# Fitting a minibinder to guanine deaminase

The surface covered by this binder lies mainly on two helices of guanine deaminase from *Saezia sanguinis*, one near each end of the chain, and on neighbouring loops. Much of it consists of small or nonpolar side chains. The 64-residue minibinder meets it with two helices joined by a loop.

Target sequence: MPLSSTDKRLLARAVELSATALALGNRPFGSVLGNAQGNILAEGQNDECTSADPTGHAEMNVIRRIAGLKPAQLKNATIYASGEPCAMCAAAIFWSGIRRVVFAASGQYFADLEGPSATLLPLPCAELMRHGSHTVEVIGPVADTGAETILQQAFPNQK

Starting binder: SDDDRRLAELLPEAFAELREAAEENRRRRASSDDGESTEEDEERAERIARRILALLRELEERRQ

The two are predicted to dock like this:
Amino acid sequence: MPLSSTDKRLLARAVELSATALALGNRPFGSVLGNAQGNILAEGQNDECTSADPTGHAEMNVIRRIAGLKPAQLKNATIYASGEPCAMCAAAIFWSGIRRVVFAASGQYFADLEGPSATLLPLPCAELMRHGSHTVEVIGPVADTGAETILQQAFPNQK
Amino acid sequence: SDDDRRLAELLPEAFAELREAAEENRRRRASSDDGESTEEDEERAERIARRILALLRELEERRQ
Repeated sequence: MPLSSTDKRLLARAVELSATALALGNRPFGSVLGNAQGNILAEGQNDECTSADPTGHAEMNVIRRIAGLKPAQLKNATIYASGEPCAMCAAAIFWSGIRRVVFAASGQYFADLEGPSATLLPLPCAELMRHGSHTVEVIGPVADTGAETILQQAFPNQK
Repeated sequence: SDDDRRLAELLPEAFAELREAAEENRRRRASSDDGESTEEDEERAERIARRILALLRELEERRQ
């Protein structure tokens, strides 16, 4: 399914949060949970360094903030991520009941920037979701969002 | 054009500011045990991010 204007706007917000995370000294990842009307239900950004929590990924922080949302709200929501959710985050999204994911930069793009010593779970988000007991639609990578350019800033001596 | 020159100067400046803020915050955290960010740090980070996204949006519009 093609991206709506709402999808593009909320994905741009997730990308903006990725720049905020980097400026604070964290890894450059942001995420937003939105409904079909374009309202933001929750936001998150990477805070691994500032919280001293190695699971402080943007998507995890979104999911930690969904208390009080009804199952129907989650099922009808979309999570937007500046980078492809890793296997941890993809599993958390599945357990939350969220049924639609849109991401900008691929996990492979980030892995290539980080290089051979990176700590990775290289299972693609869509592949993980295919093993689930219910369908989660995964859309991405989405080009021309600026996410890749922001990722590059985390590795200043690379082209 | 003047618009092209402006983007060619403003984007690198905004990204340099982003990297400088990141380095400053990493250094401050290394010299402090708690690792917490301040409200001022967060406000600065948000301003930098907004500027970058505004410039990236302008660049995208020019590509069309």

Every replacement is made in the binder, and each mutant is built on and compared with the baseline, the best design so far. All structures and binding effects are computed estimates that only experiment could confirm.

## 1. Gly35 to Leu, Leu53 to Met

Introducing Gly35 to Leu and Leu53 to Met increases the binder's predicted affinity. In the loop, Gly35 only grazes target Cys49 and Thr50, whereas leucine rests against target Ala52. On the second helix, Met53 keeps leucine's contacts with target Val15 and Glu16 and extends to Ala12. Both add nonpolar contact, so either may be responsible. This mutant becomes the baseline.

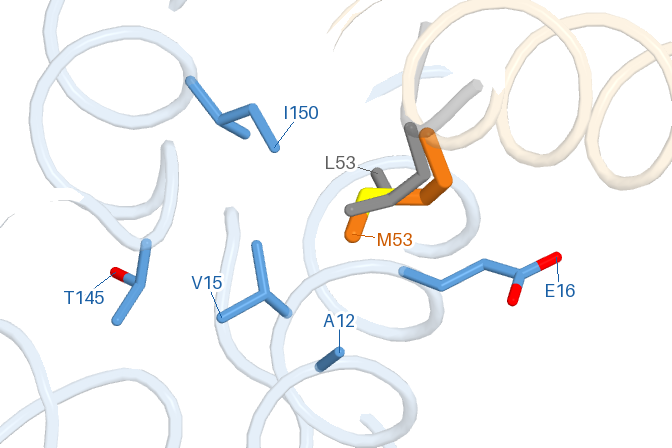
Leu53 to Met, with the old side chain gray, the new one orange, and target Ala12, Val15, Glu16, Thr145 and Ile150 blue. These views use one predicted model apiece and draw its polar contacts as dashes; a bond that most other predictions lack is treated as absent in the text.

## 2. Phe15 to Leu, Leu18 to Met

What Phe15 to Leu and Leu18 to Met do, basically, is leave predicted binding about as it was. Both sit on the first helix. Leu15 still meets target Thr149 and Gln153, while Met18 retains target Leu22, Ala23 and Gln153 and adds Ala19. These sites appear to accept hydrophobic side chains of different shapes. The baseline stands.

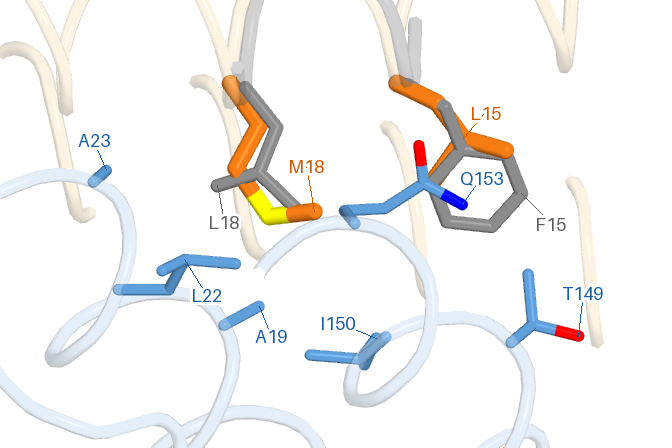
Phe15 to Leu and Leu18 to Met beside target Ala19, Leu22, Ala23, Thr149, Ile150 and Gln153.

## 3. Asn25 to Phe, Asp41 to Trp

Asn25 to Phe with Asp41 to Trp seems to diminish modelled affinity. Phe25, on the first helix, reaches target Thr50 but cannot make asparagine's hydrogen bond to the backbone of target Ala23. Trp41, like aspartate, hardly reaches target Leu24. Binder Leu18, Ala21 and Ala22 each lose a contact, suggesting that the added bulk unsettles the first helix. Neither replacement is kept.

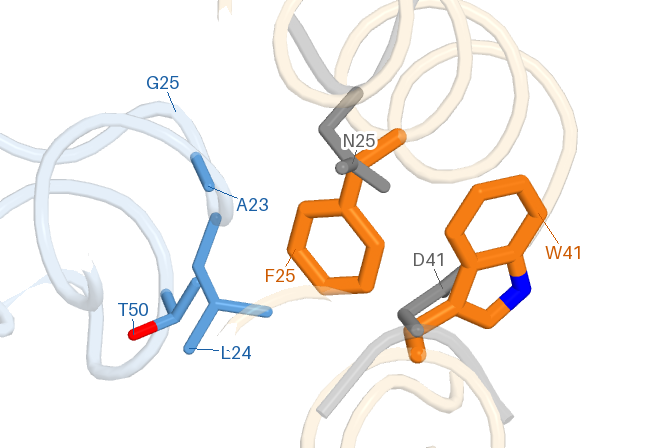
Asn25 to Phe and Asp41 to Trp near target Ala23, Leu24, Gly25 and Thr50.

## 4. Leu18 to Ile, Ala49 to Tyr, Arg63 to Asn

With Leu18 to Ile, Ala49 to Tyr and Arg63 to Asn, the modelled complex seems far more loosely bound. No reliable placement of the binder emerges. In the baseline, Arg63 has no lasting contact, but Ala49 holds the second helix close to target Glu16, Ala19 and Thr20. A tyrosine may not fit there, although that replacement is not tested alone. The baseline is retained.

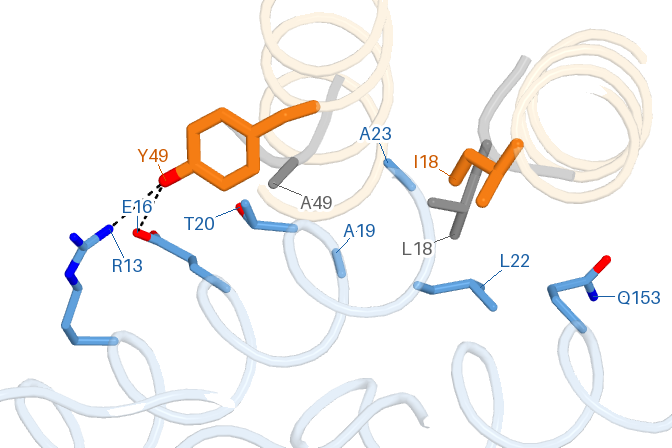
Ala49 to Tyr and Leu18 to Ile with target Arg13, Glu16, Ala19, Thr20, Leu22, Ala23 and Gln153.

## 5. Phe15 to Gly, Leu18 to Val

Phe15 to Gly and Leu18 to Val are evaluated together, and the result is predicted to bind far more loosely than the baseline. Glycine gives up the packing against target Thr149 and Gln153, and valine reaches target Leu22 and Ala23 but not Gln153. Contacts gained elsewhere evidently do not compensate. Lost hydrophobic surface is a likely cause, and glycine also tends to destabilize helices. Both are discarded.

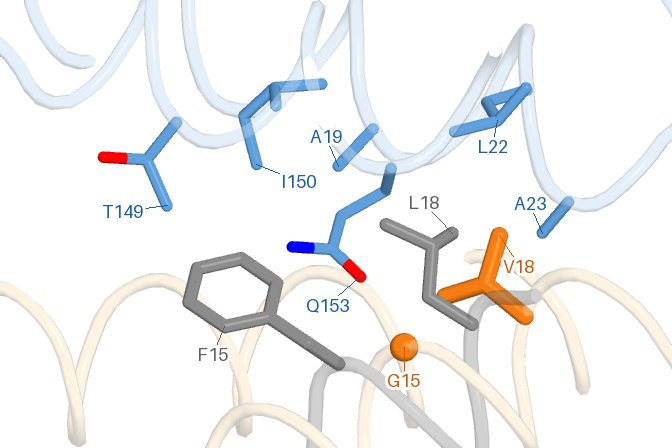
Phe15 to Gly and Leu18 to Val facing target Ala19, Leu22, Ala23, Thr149, Ile150 and Gln153.

## 6. Asp41 to Phe, Ala45 to Glu, Arg50 to Gln

Introducing Asp41 to Phe, Ala45 to Glu and Arg50 to Gln into the second helix greatly decreases predicted affinity. The binder adopts a different pose. Phe41 finds no stable partner, and Gln50 lies against target Glu16, which arginine only brushed. Ala45 fitted against target Thr20 and Leu24, but glutamate keeps only Thr20. A long, charged side chain plausibly suits this snug site poorly. The baseline remains.

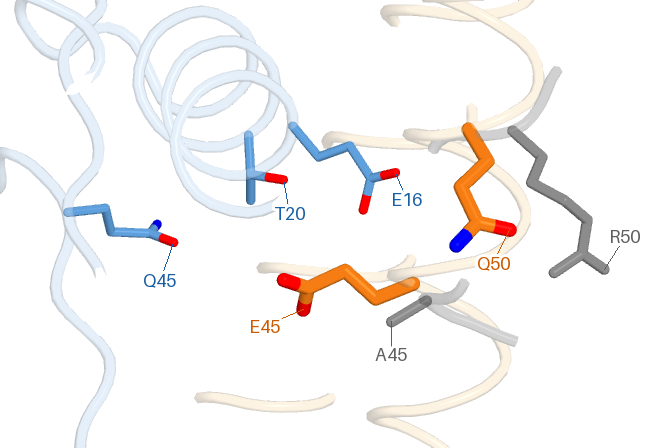
Ala45 to Glu and Arg50 to Gln near target Glu16, Thr20 and Gln45, with the old binder superimposed on the new pose.

## 7. Leu18 to Ile, Glu36 to Arg

The net effect of Leu18 to Ile and Glu36 to Arg is to leave predicted binding much as it was. Ile18 trades target Gln153 for Ala19 while keeping Leu22 and Ala23. Loop position 36 only skims target Thr50 with either charge. Isoleucine's tolerance here suggests that the other replacements account for mutant 4. Nothing is carried forward.

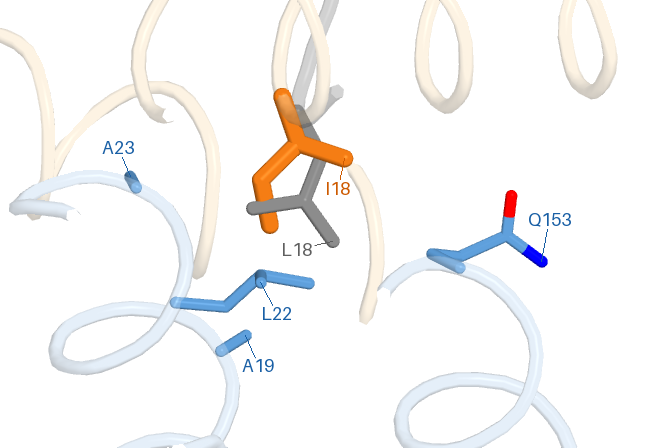
Leu18 to Ile among target Ala19, Leu22, Ala23 and Gln153.

## 8. Leu18 to Ile, Arg29 to Ala, Leu35 to Val

Combining Leu18 to Ile, Arg29 to Ala and Leu35 to Val seems to diminish computed affinity. Ile18 packs as in mutant 7, which directs suspicion to the other two. Arg29, on the first helix, donates hydrogen bonds to the backbone of target Leu24 and Gly25, which alanine's side chain cannot do. The shorter Val35 also loses target Ala52. The baseline stands.

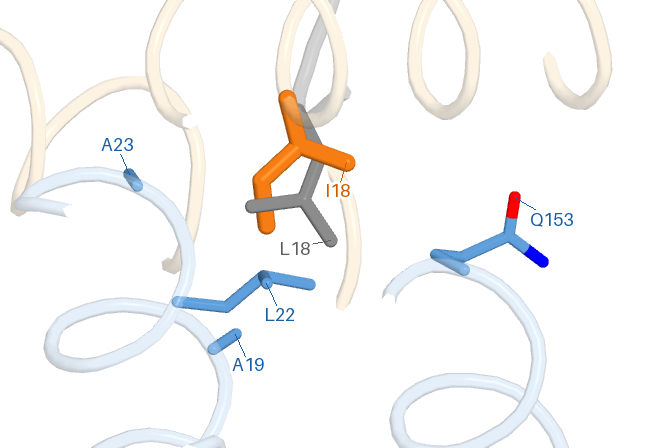
Leu18 to Ile beside target Ala19, Leu22, Ala23 and Gln153.

## 9. Phe15 to Tyr, Glu42 to Asp, Ala45 to Val

With Phe15 to Tyr, Glu42 to Asp and Ala45 to Val, the predicted complex seems more loosely bound. Tyr15 preserves phenylalanine's contacts, but the shorter Asp42 largely withdraws from target Leu24. Val45 adds target Ala23, yet binder Ala49 loses target Glu16 and Thr20, and Leu35 loses Ala52. The branched valine may prop the second helix away from the surface. The mutant is set aside.

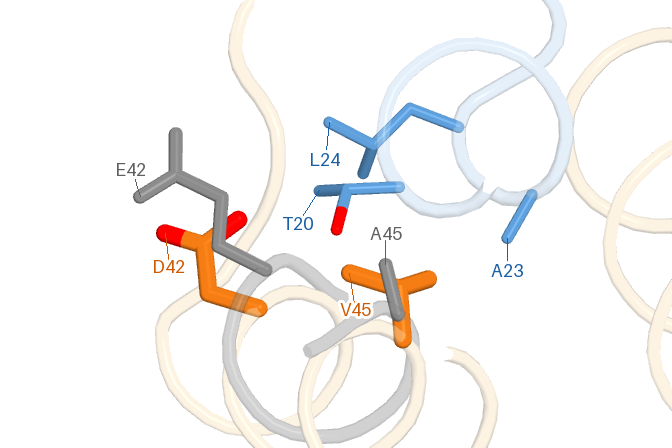
Ala45 to Val and Glu42 to Asp beside target Thr20, Ala23 and Leu24.

## 10. Arg19 to His, Ala21 to Phe

Here Arg19 to His and Ala21 to Phe are evaluated, and the mutant is predicted to bind about as tightly as the baseline. His19 loses arginine's hydrogen bond to target Gln153, while Phe21 meets target Ala23 as alanine did. That hydrogen bond appears dispensable, unless the new ring offsets its loss. Neither replacement is adopted.

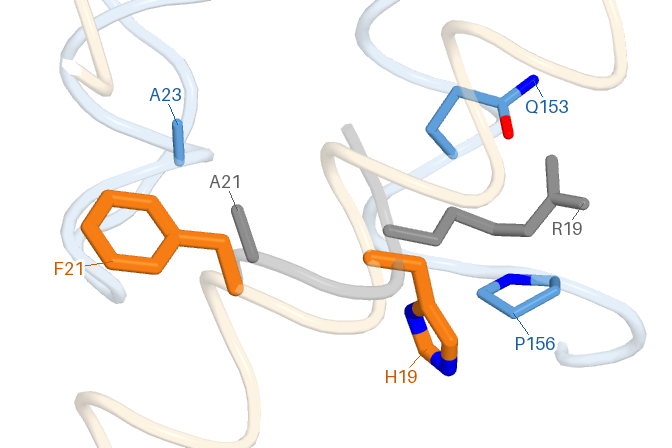
Ala21 to Phe and Arg19 to His with target Ala23, Gln153 and Pro156.

## 11. Leu18 to Ile, Leu35 to Ala, Asp41 to Glu

Introducing Leu18 to Ile, Leu35 to Ala and Asp41 to Glu leaves predicted affinity essentially unchanged. Ile18 packs as before, and Glu41 remains at the fringe of target Leu24. Ala35 exchanges target Ala52 for Thr50, whose backbone now hydrogen-bonds with that of binder Glu36. Since position 35 can shrink here, losing Arg29 becomes the likelier explanation for mutant 8. The baseline is retained.

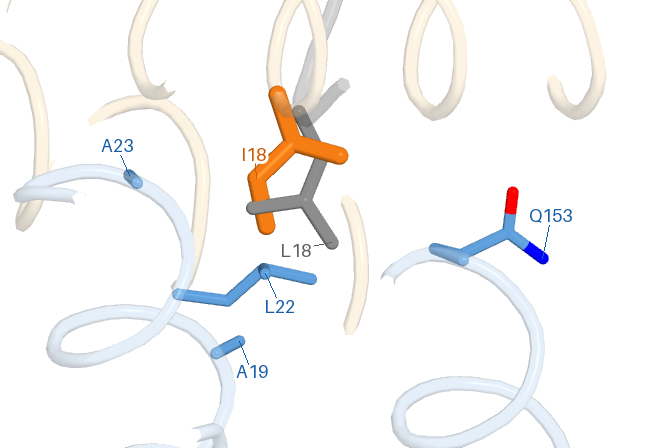
Leu18 to Ile against target Ala19, Leu22, Ala23 and Gln153.

## 12. Glu9 to Arg, Phe15 to Tyr, Asp41 to Glu

What Glu9 to Arg, Phe15 to Tyr and Asp41 to Glu do together is boost predicted binding. The contacts do not explain why. Position 9, on the first helix, has no steady partner before or after, Tyr15 meets target Thr149 and Gln153 as phenylalanine did, and Glu41 still only grazes target Leu24. All three enter the new baseline.

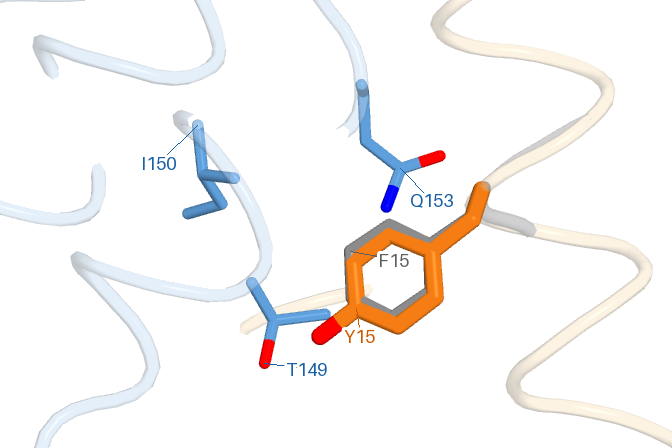
Phe15 to Tyr beside target Thr149, Ile150 and Gln153.

## 13. Asn25 to Ser, Ala45 to Tyr

Asn25 to Ser with Ala45 to Tyr seems to lower modelled affinity. Serine preserves the hydrogen bond to the backbone of target Ala23. Tyr45 keeps target Ala23 and Leu24 but loses Thr20, and binder Ala22 loses its backbone hydrogen bond to target Ala23. As in mutants 6 and 9, enlarging position 45 is a plausible cause. Both are dropped.

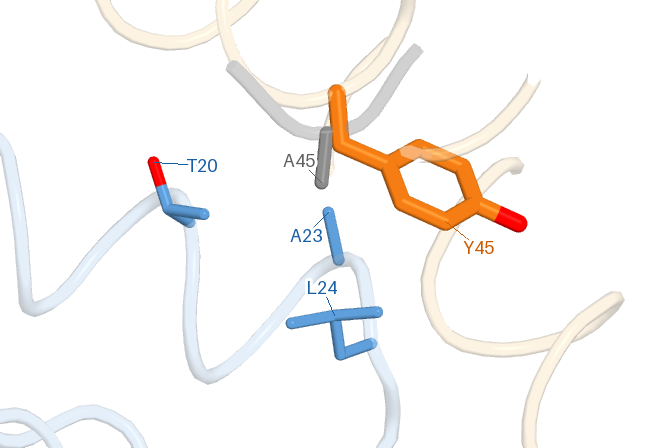
Ala45 to Tyr near target Thr20, Ala23 and Leu24.

## 14. Leu18 to His, Arg26 to Lys, Leu56 to Met

With Leu18 to His, Arg26 to Lys and Leu56 to Met, the computed complex seems more loosely bound. His18 gains a hydrogen bond to the backbone of target Ala19 but loses Gln153. Lys26 keeps target Gly25, and Met56 reaches target Gly146, Thr149 and Ile150 from a previously marginal position on the second helix. Placing polar histidine on a largely nonpolar patch may cost more than these additions return. The baseline stands.

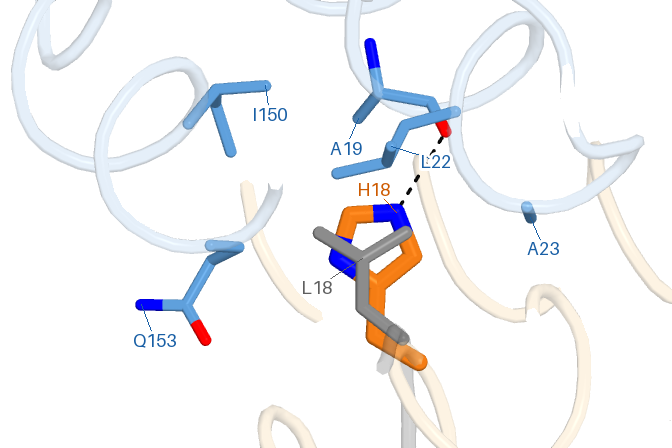
Leu18 to His among target Ala19, Leu22, Ala23, Ile150 and Gln153.

## 15. Ala45 to Asn, Met53 to Tyr, Leu56 to Tyr

Ala45 to Asn, Met53 to Tyr and Leu56 to Tyr are evaluated together, giving a predicted binder far looser than the baseline. No dependable pose is found, so new contacts cannot be assigned. Crowding along the second helix is plausible: asparagine enlarges the snug position 45, and a rigid ring replaces the flexible methionine against target Ala12, Val15 and Glu16. None is kept.

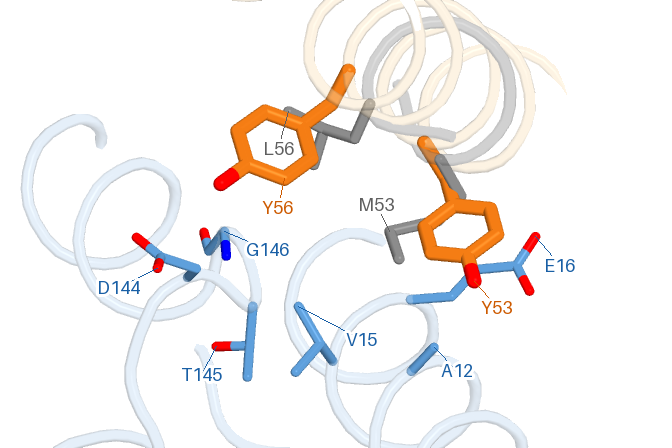
Met53 to Tyr and Leu56 to Tyr with target Ala12, Val15, Glu16, Asp144, Thr145 and Gly146.

## 16. Tyr15 to Leu, Ser37 to Ala, Glu39 to Pro

Introducing Tyr15 to Leu, Ser37 to Ala and Glu39 to Pro leaves predicted affinity about the same. Leu15 maintains contact with target Thr149 and Gln153, again suggesting that a ring is optional. Ala37, in the loop, settles more closely onto target Leu24, while position 39, early in the second helix, stays out of steady contact. The baseline remains.

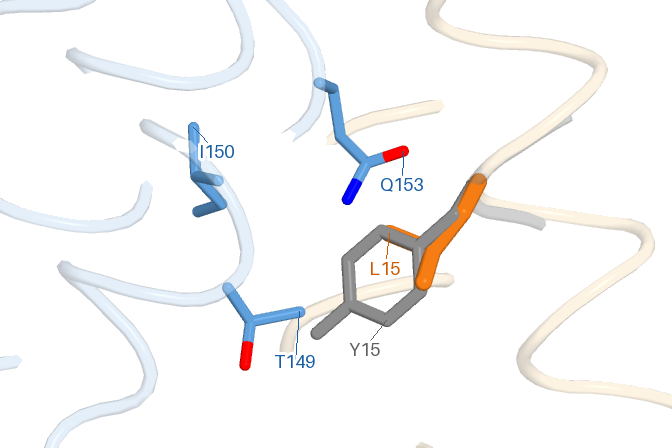
Tyr15 to Leu beside target Thr149, Ile150 and Gln153.

## 17. Leu18 to Met, Asn25 to Ala

Leu18 to Met and Asn25 to Ala, in effect, leave predicted binding as it was. Met18 reproduces leucine's contacts. Ala25 still touches target Leu24 but forfeits the hydrogen bond to target Ala23, so bulk seems a better explanation for mutant 3 than the loss of that bond. Neither replacement is adopted.

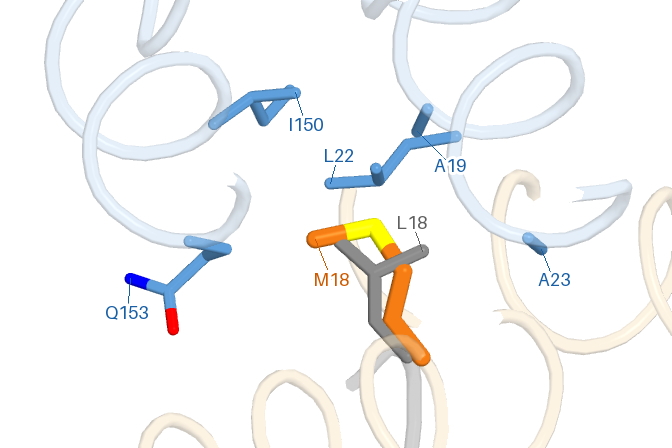
Leu18 to Met among target Ala19, Leu22, Ala23, Ile150 and Gln153.

## What the target wants from a binder

Mutant 12 is the best design overall, with a confidently modelled interface and stronger predicted binding than the starting binder. It carries Glu9 to Arg, Phe15 to Tyr, Gly35 to Leu, Asp41 to Glu and Leu53 to Met.

Final binder: SDDDRRLARLLPEAYAELREAAEENRRRRASSDDLESTEEEEERAERIARRIMALLRELEERRQ

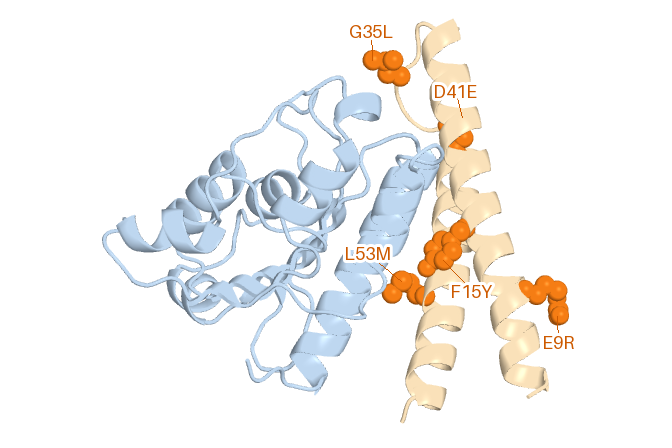
The final complex, with the target pale blue, the binder pale orange, and side chains that differ from the start as orange spheres.

Because every mutant combines replacements, preferences at single positions remain inferences. On the binder's first helix, the predictions favor substantial hydrophobic side chains: Tyr, Phe or Leu at 15, against target Thr149 and Gln153, and Leu, Met or Ile at 18, against target Ala19, Leu22 and Ala23. They also favor a modest side chain at 25 and arginine at 29, where it bonds to the backbone of target Leu24.

On the second helix, they favor alanine at 45 and 49, close against the target helix around Thr20, and methionine at 53, reaching target Ala12, Val15 and Glu16. Glu42 beside target Leu24 seems worth keeping, while the binder's loop is more permissive.

The changes to avoid, by these predictions, are shrinking 15 and 18 together, making 18 polar, removing Arg29, and adding bulk at 25, 45 or 49. Close seating of both helices appears to matter more than any extra contact a larger side chain can make.